# Minibinder variants against a DUF1062 domain-containing protein

The target was a DUF1062 domain-containing protein from Actinomycetes, possibly a single domain of it.

Target sequence: MLPWVVRRTRLPLLSLRCPGCGSETATTGEGRFRVNANGRLLDVWLLVRCVTCDRTSKLTVHERVPVGSLAAADLDGYRANDPGLVASRLLDPLLARRNRFTLDWTGAWRLHTPPERPDRAWPVQVRVAFDDPVPVRPDRLIAHGLGLGGRPASERKVSLAGRLG

Starting binder: MKLTLTITIEKGKSVHTFKVTLDEKGKATYEYSGKKGKPLPELIQDSTFLIKKKFKENYLKRLQ

Predicted starting complex, target first:
């Protein structure tokens, strides 16, 4: 049994049109929220930057919600720019739908396969595990892993290094 | 000699299995999630390359 492991190597980029320069790619960068409390109502944004012109945009996370409706740990996490909270908010499909963006996983994950062994017994069984929930098509992931196993790059016809179908 | 390679992915509640078999006559067959036929061309090409490479390596060892 050979383990293949999918791991995220960074947060994905966002496909989000920049109103300033027309670029369609943004990043969470260092991972920052903006929190604004007006009385008992809370607004929370996740900040993103255009990769081309560096213009900052805001993704709405919470809009005019009662402060008491949030767990204390979440409010503290927003204020502290908790990296885990940044990741969980960015990867939440509800956030993407609300803010009209999609995720670009190009270069944000890697398939980890064991070294090839000439004495390896056949038949060969491979089990793929996900350490991170990367949304890659299973059939394309298998093809990618098989391509790492020996074909010269000039003969490979599959790329999973970027977009997921 | 018959060679078999099986790859299994568990993703949430879904299980995907790809299998390639090279028989003693040199015929490769493929199965994806229990269905025989032609999966993605990339699966066919890369799996065929790998399993035929292994067959050739075994054959060359017997000539030693």
């Amino acid at each position: 049994m050979l383990p293949w492991v999918v791991r995220r190597t960074r947060l994905p980029l966002l496909s989000l049109r920049c109103p300033g320069c027309g670029s369609e790619t943004a990043t969470t960068g260092e991972g920052r929220f903006r929190v604004n409390a007006n009385g008992r109502l809370l607004d929370v944004w996740l900040l993103v930057r255009c990769v081309t012109c560096d213009r900052t945009s805001k993704l709405t996370v919470h809009e005019r919600v009662p402060v008491g409706s949030l767990a204390a740990a979440d409010l503290d996490g927003y204020r502290a720019n908790d990296p885990g909270l940044v990741a969980s908010r960015l990867l939440d499909p509800l956030l993407a739908r609300r803010n009209r963006f999609t995720l670009d996983w190009t270069g944000a994950w890697r398939l980890h396969t064991p070294p090839e062994r000439p004495d390896r017994a056949w038949p060969v069984q491979v089990r793929v595990a996900f350490d991170d929930p990367v949304p890659v098509r299973p059939d394309r992931l298998i093809a990618h892993g098989l391509g790492l196993g020996g074909r010269p790059a000039s003969e490979r016809k599959v790329s999973l290094a970027g977009r997921l179908g | 000699m018959k060679l078999t390679l099986t790859i299994t992915i568990e993703k949430g509640k879904s299980v995907h299995t790809f299998k390639v078999t090279l028989d003693e006559k040199g015929k490769a067959t493929y199965e994806y999630s229990g269905k025989k036929g032609k999966p993605l061309p990339e699966l066919i090409q890369d799996s065929t390359f790998l399993i035929k490479k292994k067959f050739k390596e075994n054959y060359l060892k017997r000539l030693q």

All structures and binding outcomes described here were predicted by computation, and none was measured.

## The first strand and the helix

The first variant carried T8->A in the binder's first strand, where T8 formed backbone hydrogen bonds with target V126 and V128. With this swap in place, predicted binding was weaker than for the starting design. A8 kept those bonds, though the binder shifted. The contacts did not explain the loss, but alanine's lower preference for strands may have contributed.

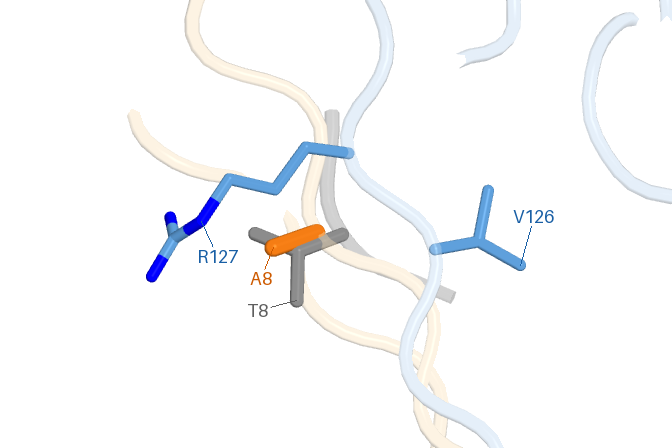
T8->A beside target V126 and R127, with the old side chain in gray, the new one in orange and target residues in blue. In every panel, a dashed line is a polar contact in that particular model; only those that persist from model to model count as bonds in the text.

E10->Q removed the charge from a binder strand residue that formed a salt bridge with target R127. The swap was predicted to leave binding about as tight, and it was not kept. Q10 only grazed target F130, and contacts around target D139 rearranged as the binder moved, possibly offsetting the lost bridge.

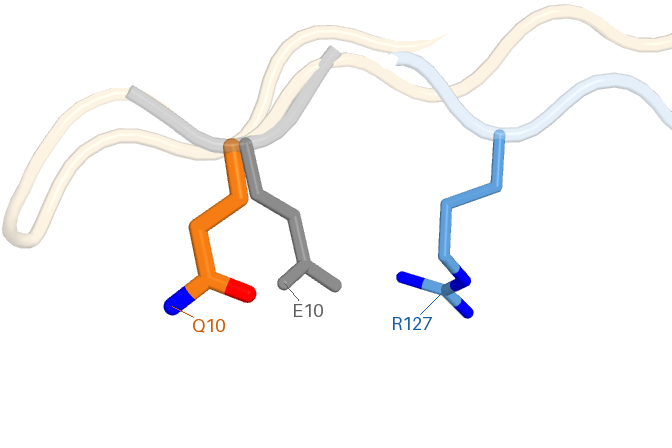
E10->Q beside target R127.

In the binder's helix, I51->K replaced a residue that rested against target W122. Predicted affinity decreased relative to the starting design. The variant could not be placed reliably on the target, so its contacts were unknown. A charge may have been poorly tolerated at this hydrophobic position.

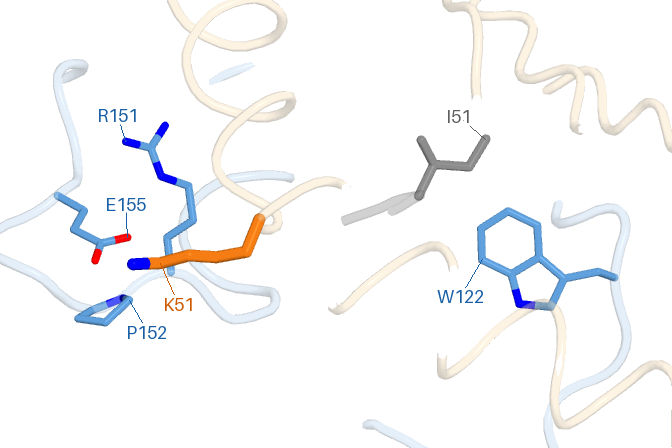
I51->K, superimposed on the earlier design's pose, with target W122, R151, P152 and E155.

K61->A shortened a side chain near the end of the binder's helix that had brushed target P118. Modelled binding persisted essentially unchanged, and the swap was set aside. A61 had no lasting target contact, and the binder shifted, separating its L43 from target D139. The lysine had apparently contributed little.

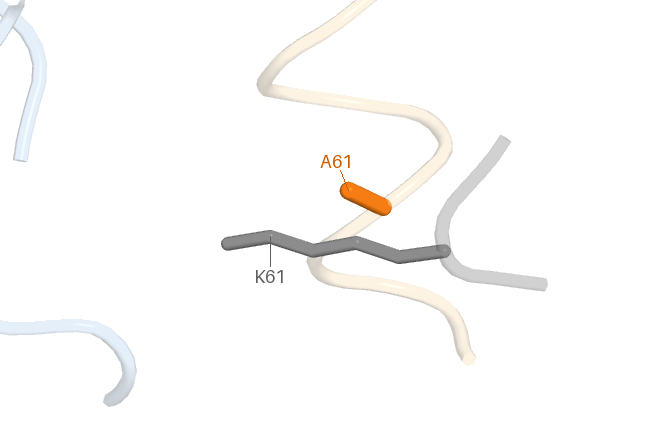
K61->A, with the old binder superimposed on the new pose and no target residue near enough to show.

L43->W enlarged a binder helix residue that lay against target D139, I142 and A143. With tryptophan there, predicted binding was weaker than for the starting design, which remained the best design so far. No trustworthy arrangement of the complex emerged, although the ring may simply have been too bulky for the site.

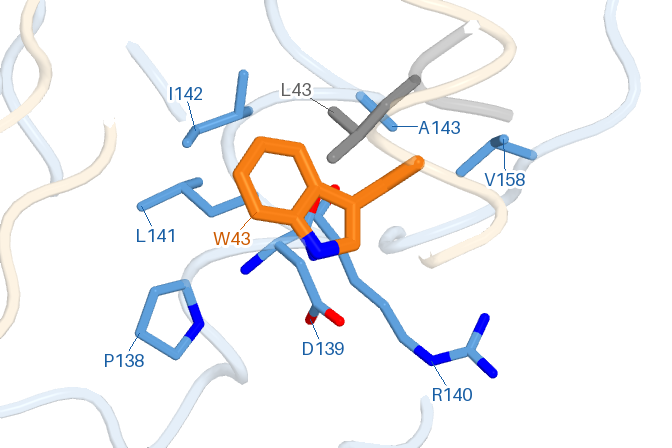
L43->W, superimposed on the earlier design's pose, with target P138 through A143 and V158.

## The strand's end and the helix face

K11->Q changed the binder strand residue that sat against target F130. The swap was predicted to tighten binding, and this variant became the best design so far. Q11 stayed on F130 and added a hydrogen bond to the backbone of target V136, which plausibly secured the end of the strand.

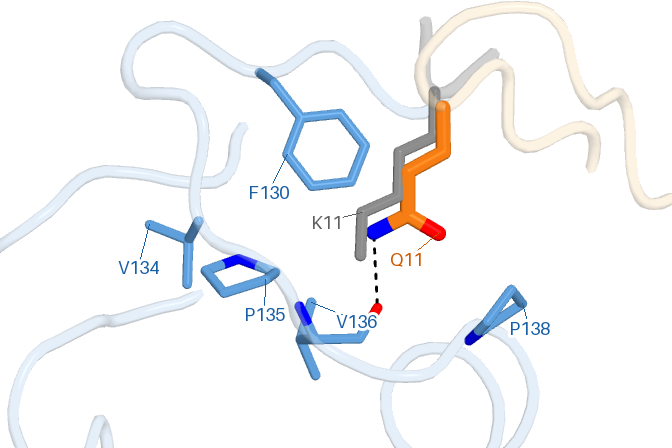
K11->Q with target F130, V134, P135, V136 and P138.

S47->V and F55->M were made together in the binder's helix, where S47 had no consistent target contact and F55 leaned on target W122. Predicted affinity increased over the best design so far, and both swaps were carried forward. V47 nestled against target P138, D139 and I142, while M55 remained on W122. As the binder shifted, its E10 gained a backbone hydrogen bond with target V128, and its Q11 bond moved from target V136 to V134. The valine's new hydrophobic packing was a plausible cause, but neither swap was tested alone.

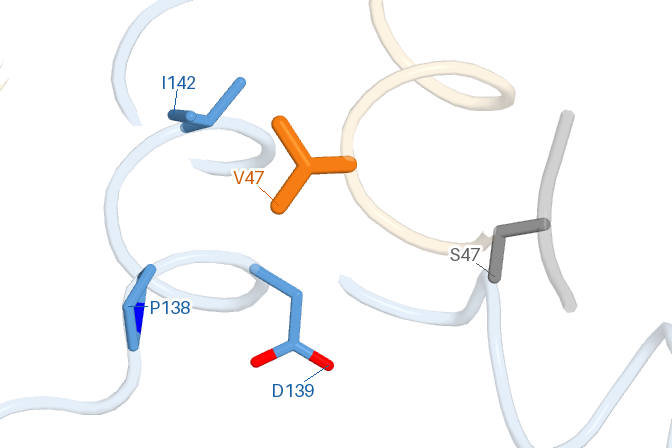
S47->V with target P138, D139 and I142, the old binder superimposed on the new pose.

L43->M altered a binder leucine that now contacted target P138 and D139. Relative to the best design so far, computed binding held steady, and leucine was retained. M43 preserved these contacts and also reached target R137. Its flexible chain probably fitted more easily than a rigid tryptophan, though the two were tried in different backgrounds.

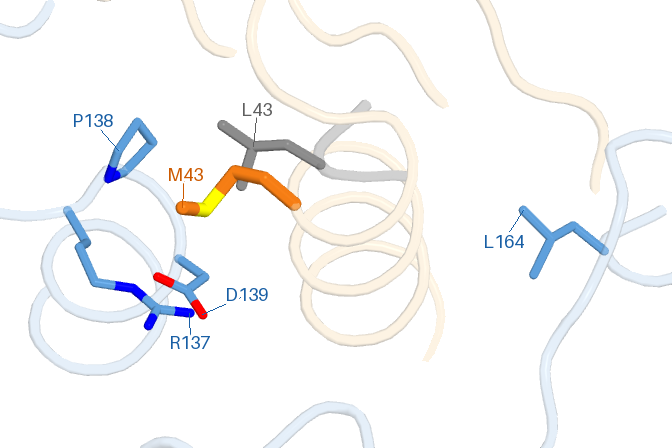
L43->M with target R137, P138, D139 and L164.

## Along the helix and out to the third strand

The next variant combined Q45->N and K54->P in the binder's helix. Q45 had no stable target partner, whereas K54 now formed a salt bridge with target E116, hydrogen-bonded to the backbone of target L146, and lay against L146 and L148. With both swaps in place, predicted binding was far weaker than for the best design so far, and they were dropped. The binder moved, N45 remained unengaged, and P54 merely skimmed target W122. Proline probably distorted the helix as well as removing the lysine's contacts, but its effect was not isolated.

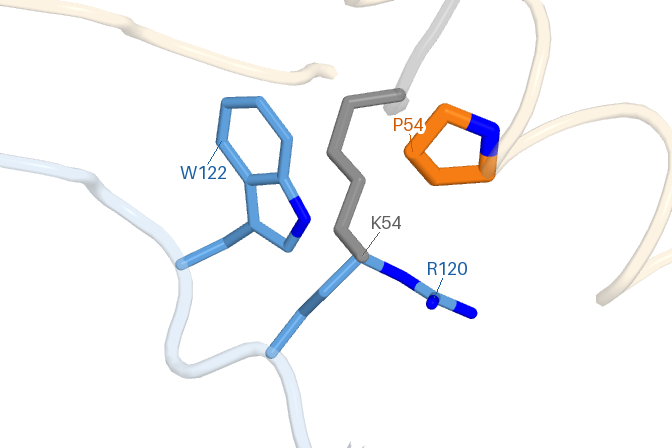
K54->P with target R120 and W122, the old binder superimposed on the new pose.

K54->F replaced the same binder lysine, with its contacts to target E116, L146 and L148, by an aromatic residue. The variant was expected to bind more tightly and became the best design so far. F54 settled among target L146, L160 and L164, and binder Y59 came to rest on target W122. Covering this leucine patch with a nonpolar ring appeared to be worth more than the lysine's polar bonds.

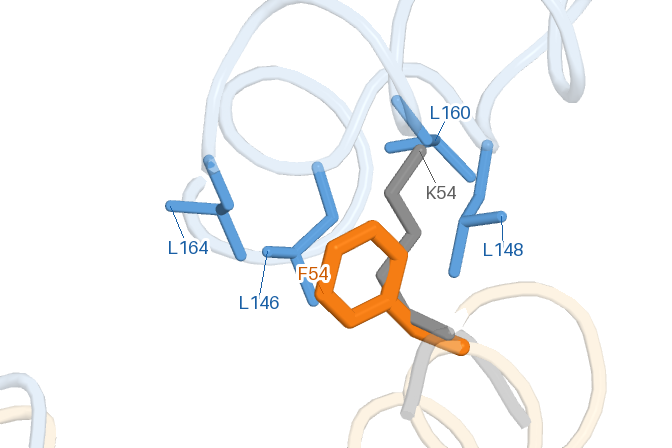
K54->F with target L146, L148, L160 and L164, the old binder superimposed on the new pose.

N58->E introduced a charge at a binder helix position that only lightly met target A161. Predicted affinity was maintained, and the swap was not adopted. E58 formed a salt bridge with target R120 and contacted target W122, but the binder shifted and its Y59 left W122. The gains and the loss may have cancelled.

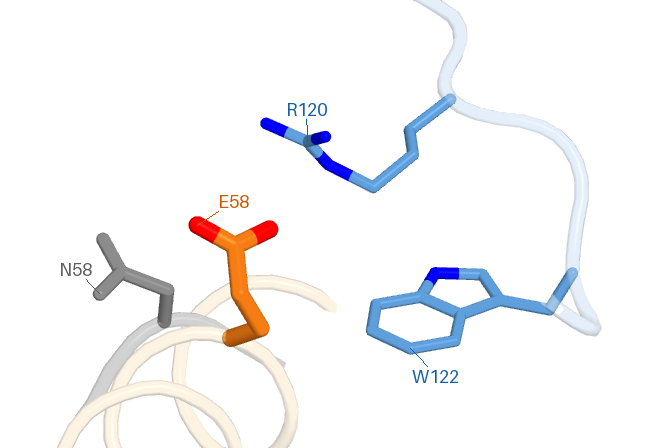
N58->E with target R120 and W122, the old binder superimposed on the new pose.

K35->Q lay in the binder's third strand, at a position without sustained target contact. Modelled binding remained much as for the best design so far, and lysine stayed. Q35 did not engage the target either, which probably explained the lack of effect.

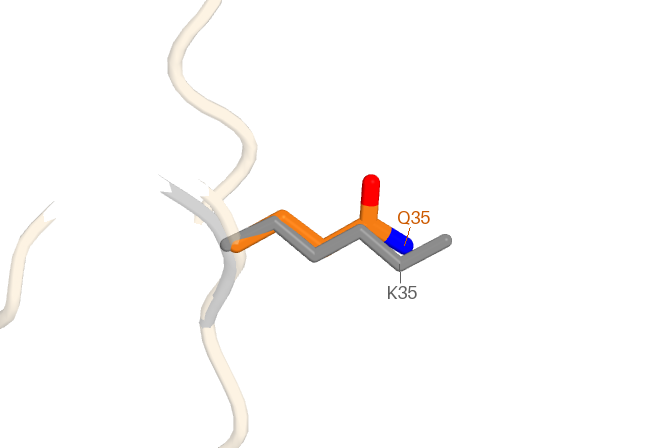
K35->Q, with the old binder superimposed on the new pose and no target residue close enough to appear.

L50->F enlarged a binder helix residue seated against target D139, A143 and L148. With phenylalanine there, predicted binding was about the same as for the best design so far, so leucine was kept. F50 had the same partners. A shift brought binder K53 onto target L148 but parted binder I9 from target P138 and binder V47 from target I142, suggesting that the extra bulk only redistributed the packing.

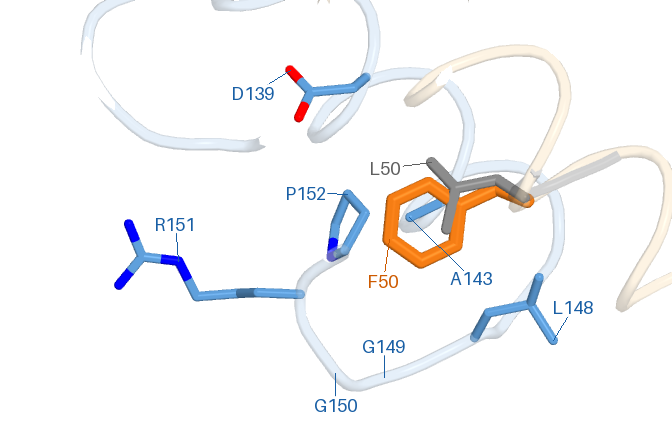
L50->F with target D139, A143 and L148 through P152, the old binder superimposed on the new pose.

## Around target R127, F130 and W122

E10->Q was tried again in the best design so far, where binder E10 lay along target R127, formed a salt bridge with it, and shared a backbone hydrogen bond with target V128. The swap was predicted to leave binding about as tight and was again set aside. Q10 kept only the backbone bond, so the salt bridge appeared dispensable in both backgrounds.

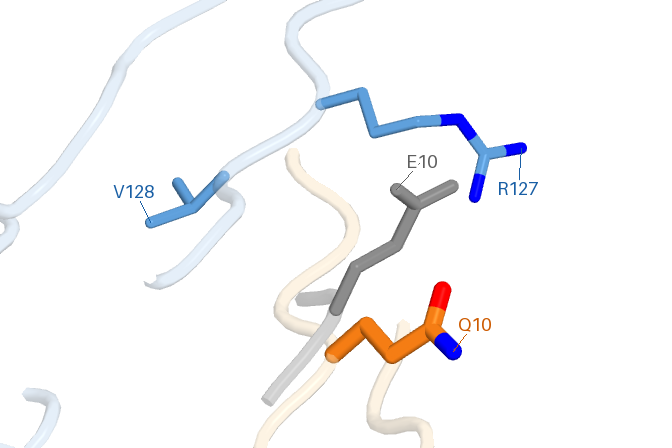
E10->Q with target R127 and V128.

Q11->R and M55->V were made together. Binder Q11 contacted target F130 and bonded to the backbone of target V134, while binder M55 rested on target W122. Computed affinity stayed near that of the best design so far, and neither swap was kept. R11 retained the glutamine's contacts and added a bond to the backbone of target V136, and V55 stayed on W122. Other contacts were traded as the binder shifted. Both positions seemed tolerant, although opposing effects could not be excluded.

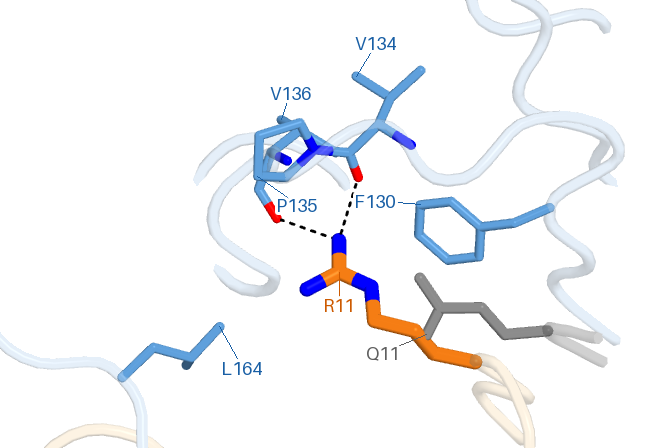
Q11->R with target F130, V134, P135, V136 and L164.

F54->K and N58->K placed lysines on successive turns of the binder's helix, where F54 sat among target L146, L160 and L164 and N58 just reached target A161. Relative to the best design so far, predicted binding deteriorated sharply, and the pair was rejected. In the shifted complex, both lysines lay on target W122, and K54 also contacted target G165 and bonded to its backbone. Leaving the leucine patch was a likely cause, consistent with the earlier gain from K54->F, but N58->K may have added to the loss.

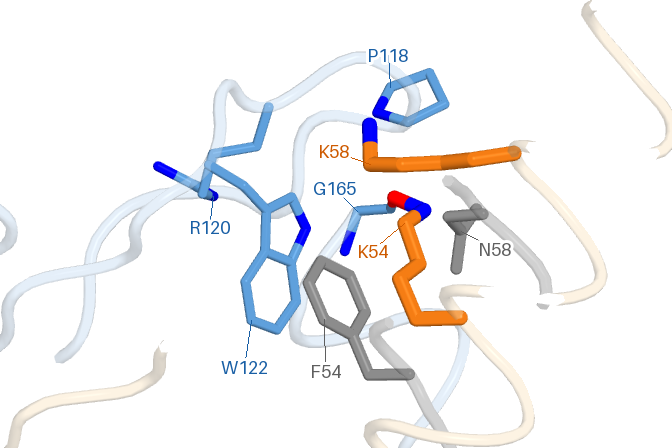
F54->K and N58->K with target P118, R120, W122 and G165, the old binder superimposed on the new pose.

## The whole interface

The best design overall carried K11->Q, S47->V, K54->F and F55->M. Its predicted binding was far stronger than that of the starting design, and its interface was modelled with confidence.

Final binder: MKLTLTITIEQGKSVHTFKVTLDEKGKATYEYSGKKGKPLPELIQDVTFLIKKFMKENYLKRLQ

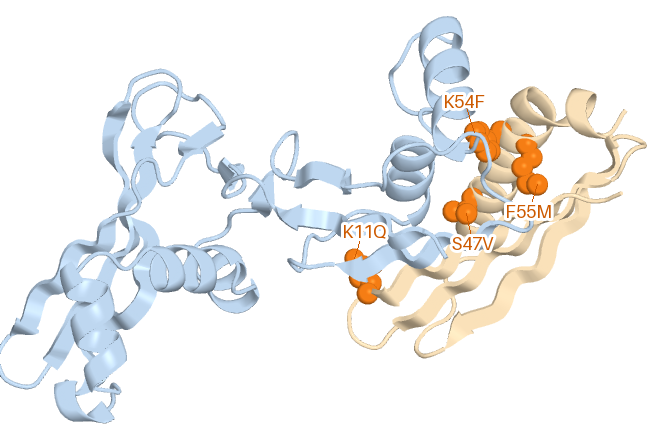
The final complex, with the target in pale blue, the binder in pale orange and side chains that differ from the start as orange spheres.

The predictions favored a binder strand paired through its backbone with target V124, V126 and V128, with hydrophobic L3, L5, I7 and I9 of the binder lying against the target. Threonine was preferred to alanine at binder position 8, while position 10 did not need a charge. Position 11 was best served by a side chain, such as glutamine, that could rest on target F130 and hydrogen-bond to the nearby loop backbone.

On the binder's helix, the predictions favored a nonpolar face: leucine or methionine at 43, leucine or phenylalanine at 50, and phenylalanine at 54 against target L146, L160 and L164. Valine at 47, beside target P138 and I142, and methionine at 55, on target W122, were supported as a pair. Added contacts alone did not reliably improve predicted binding. The binder changes to avoid were alanine at 8, tryptophan at 43, lysine at 51 and, most strongly, the paired swaps that put proline or lysine at 54.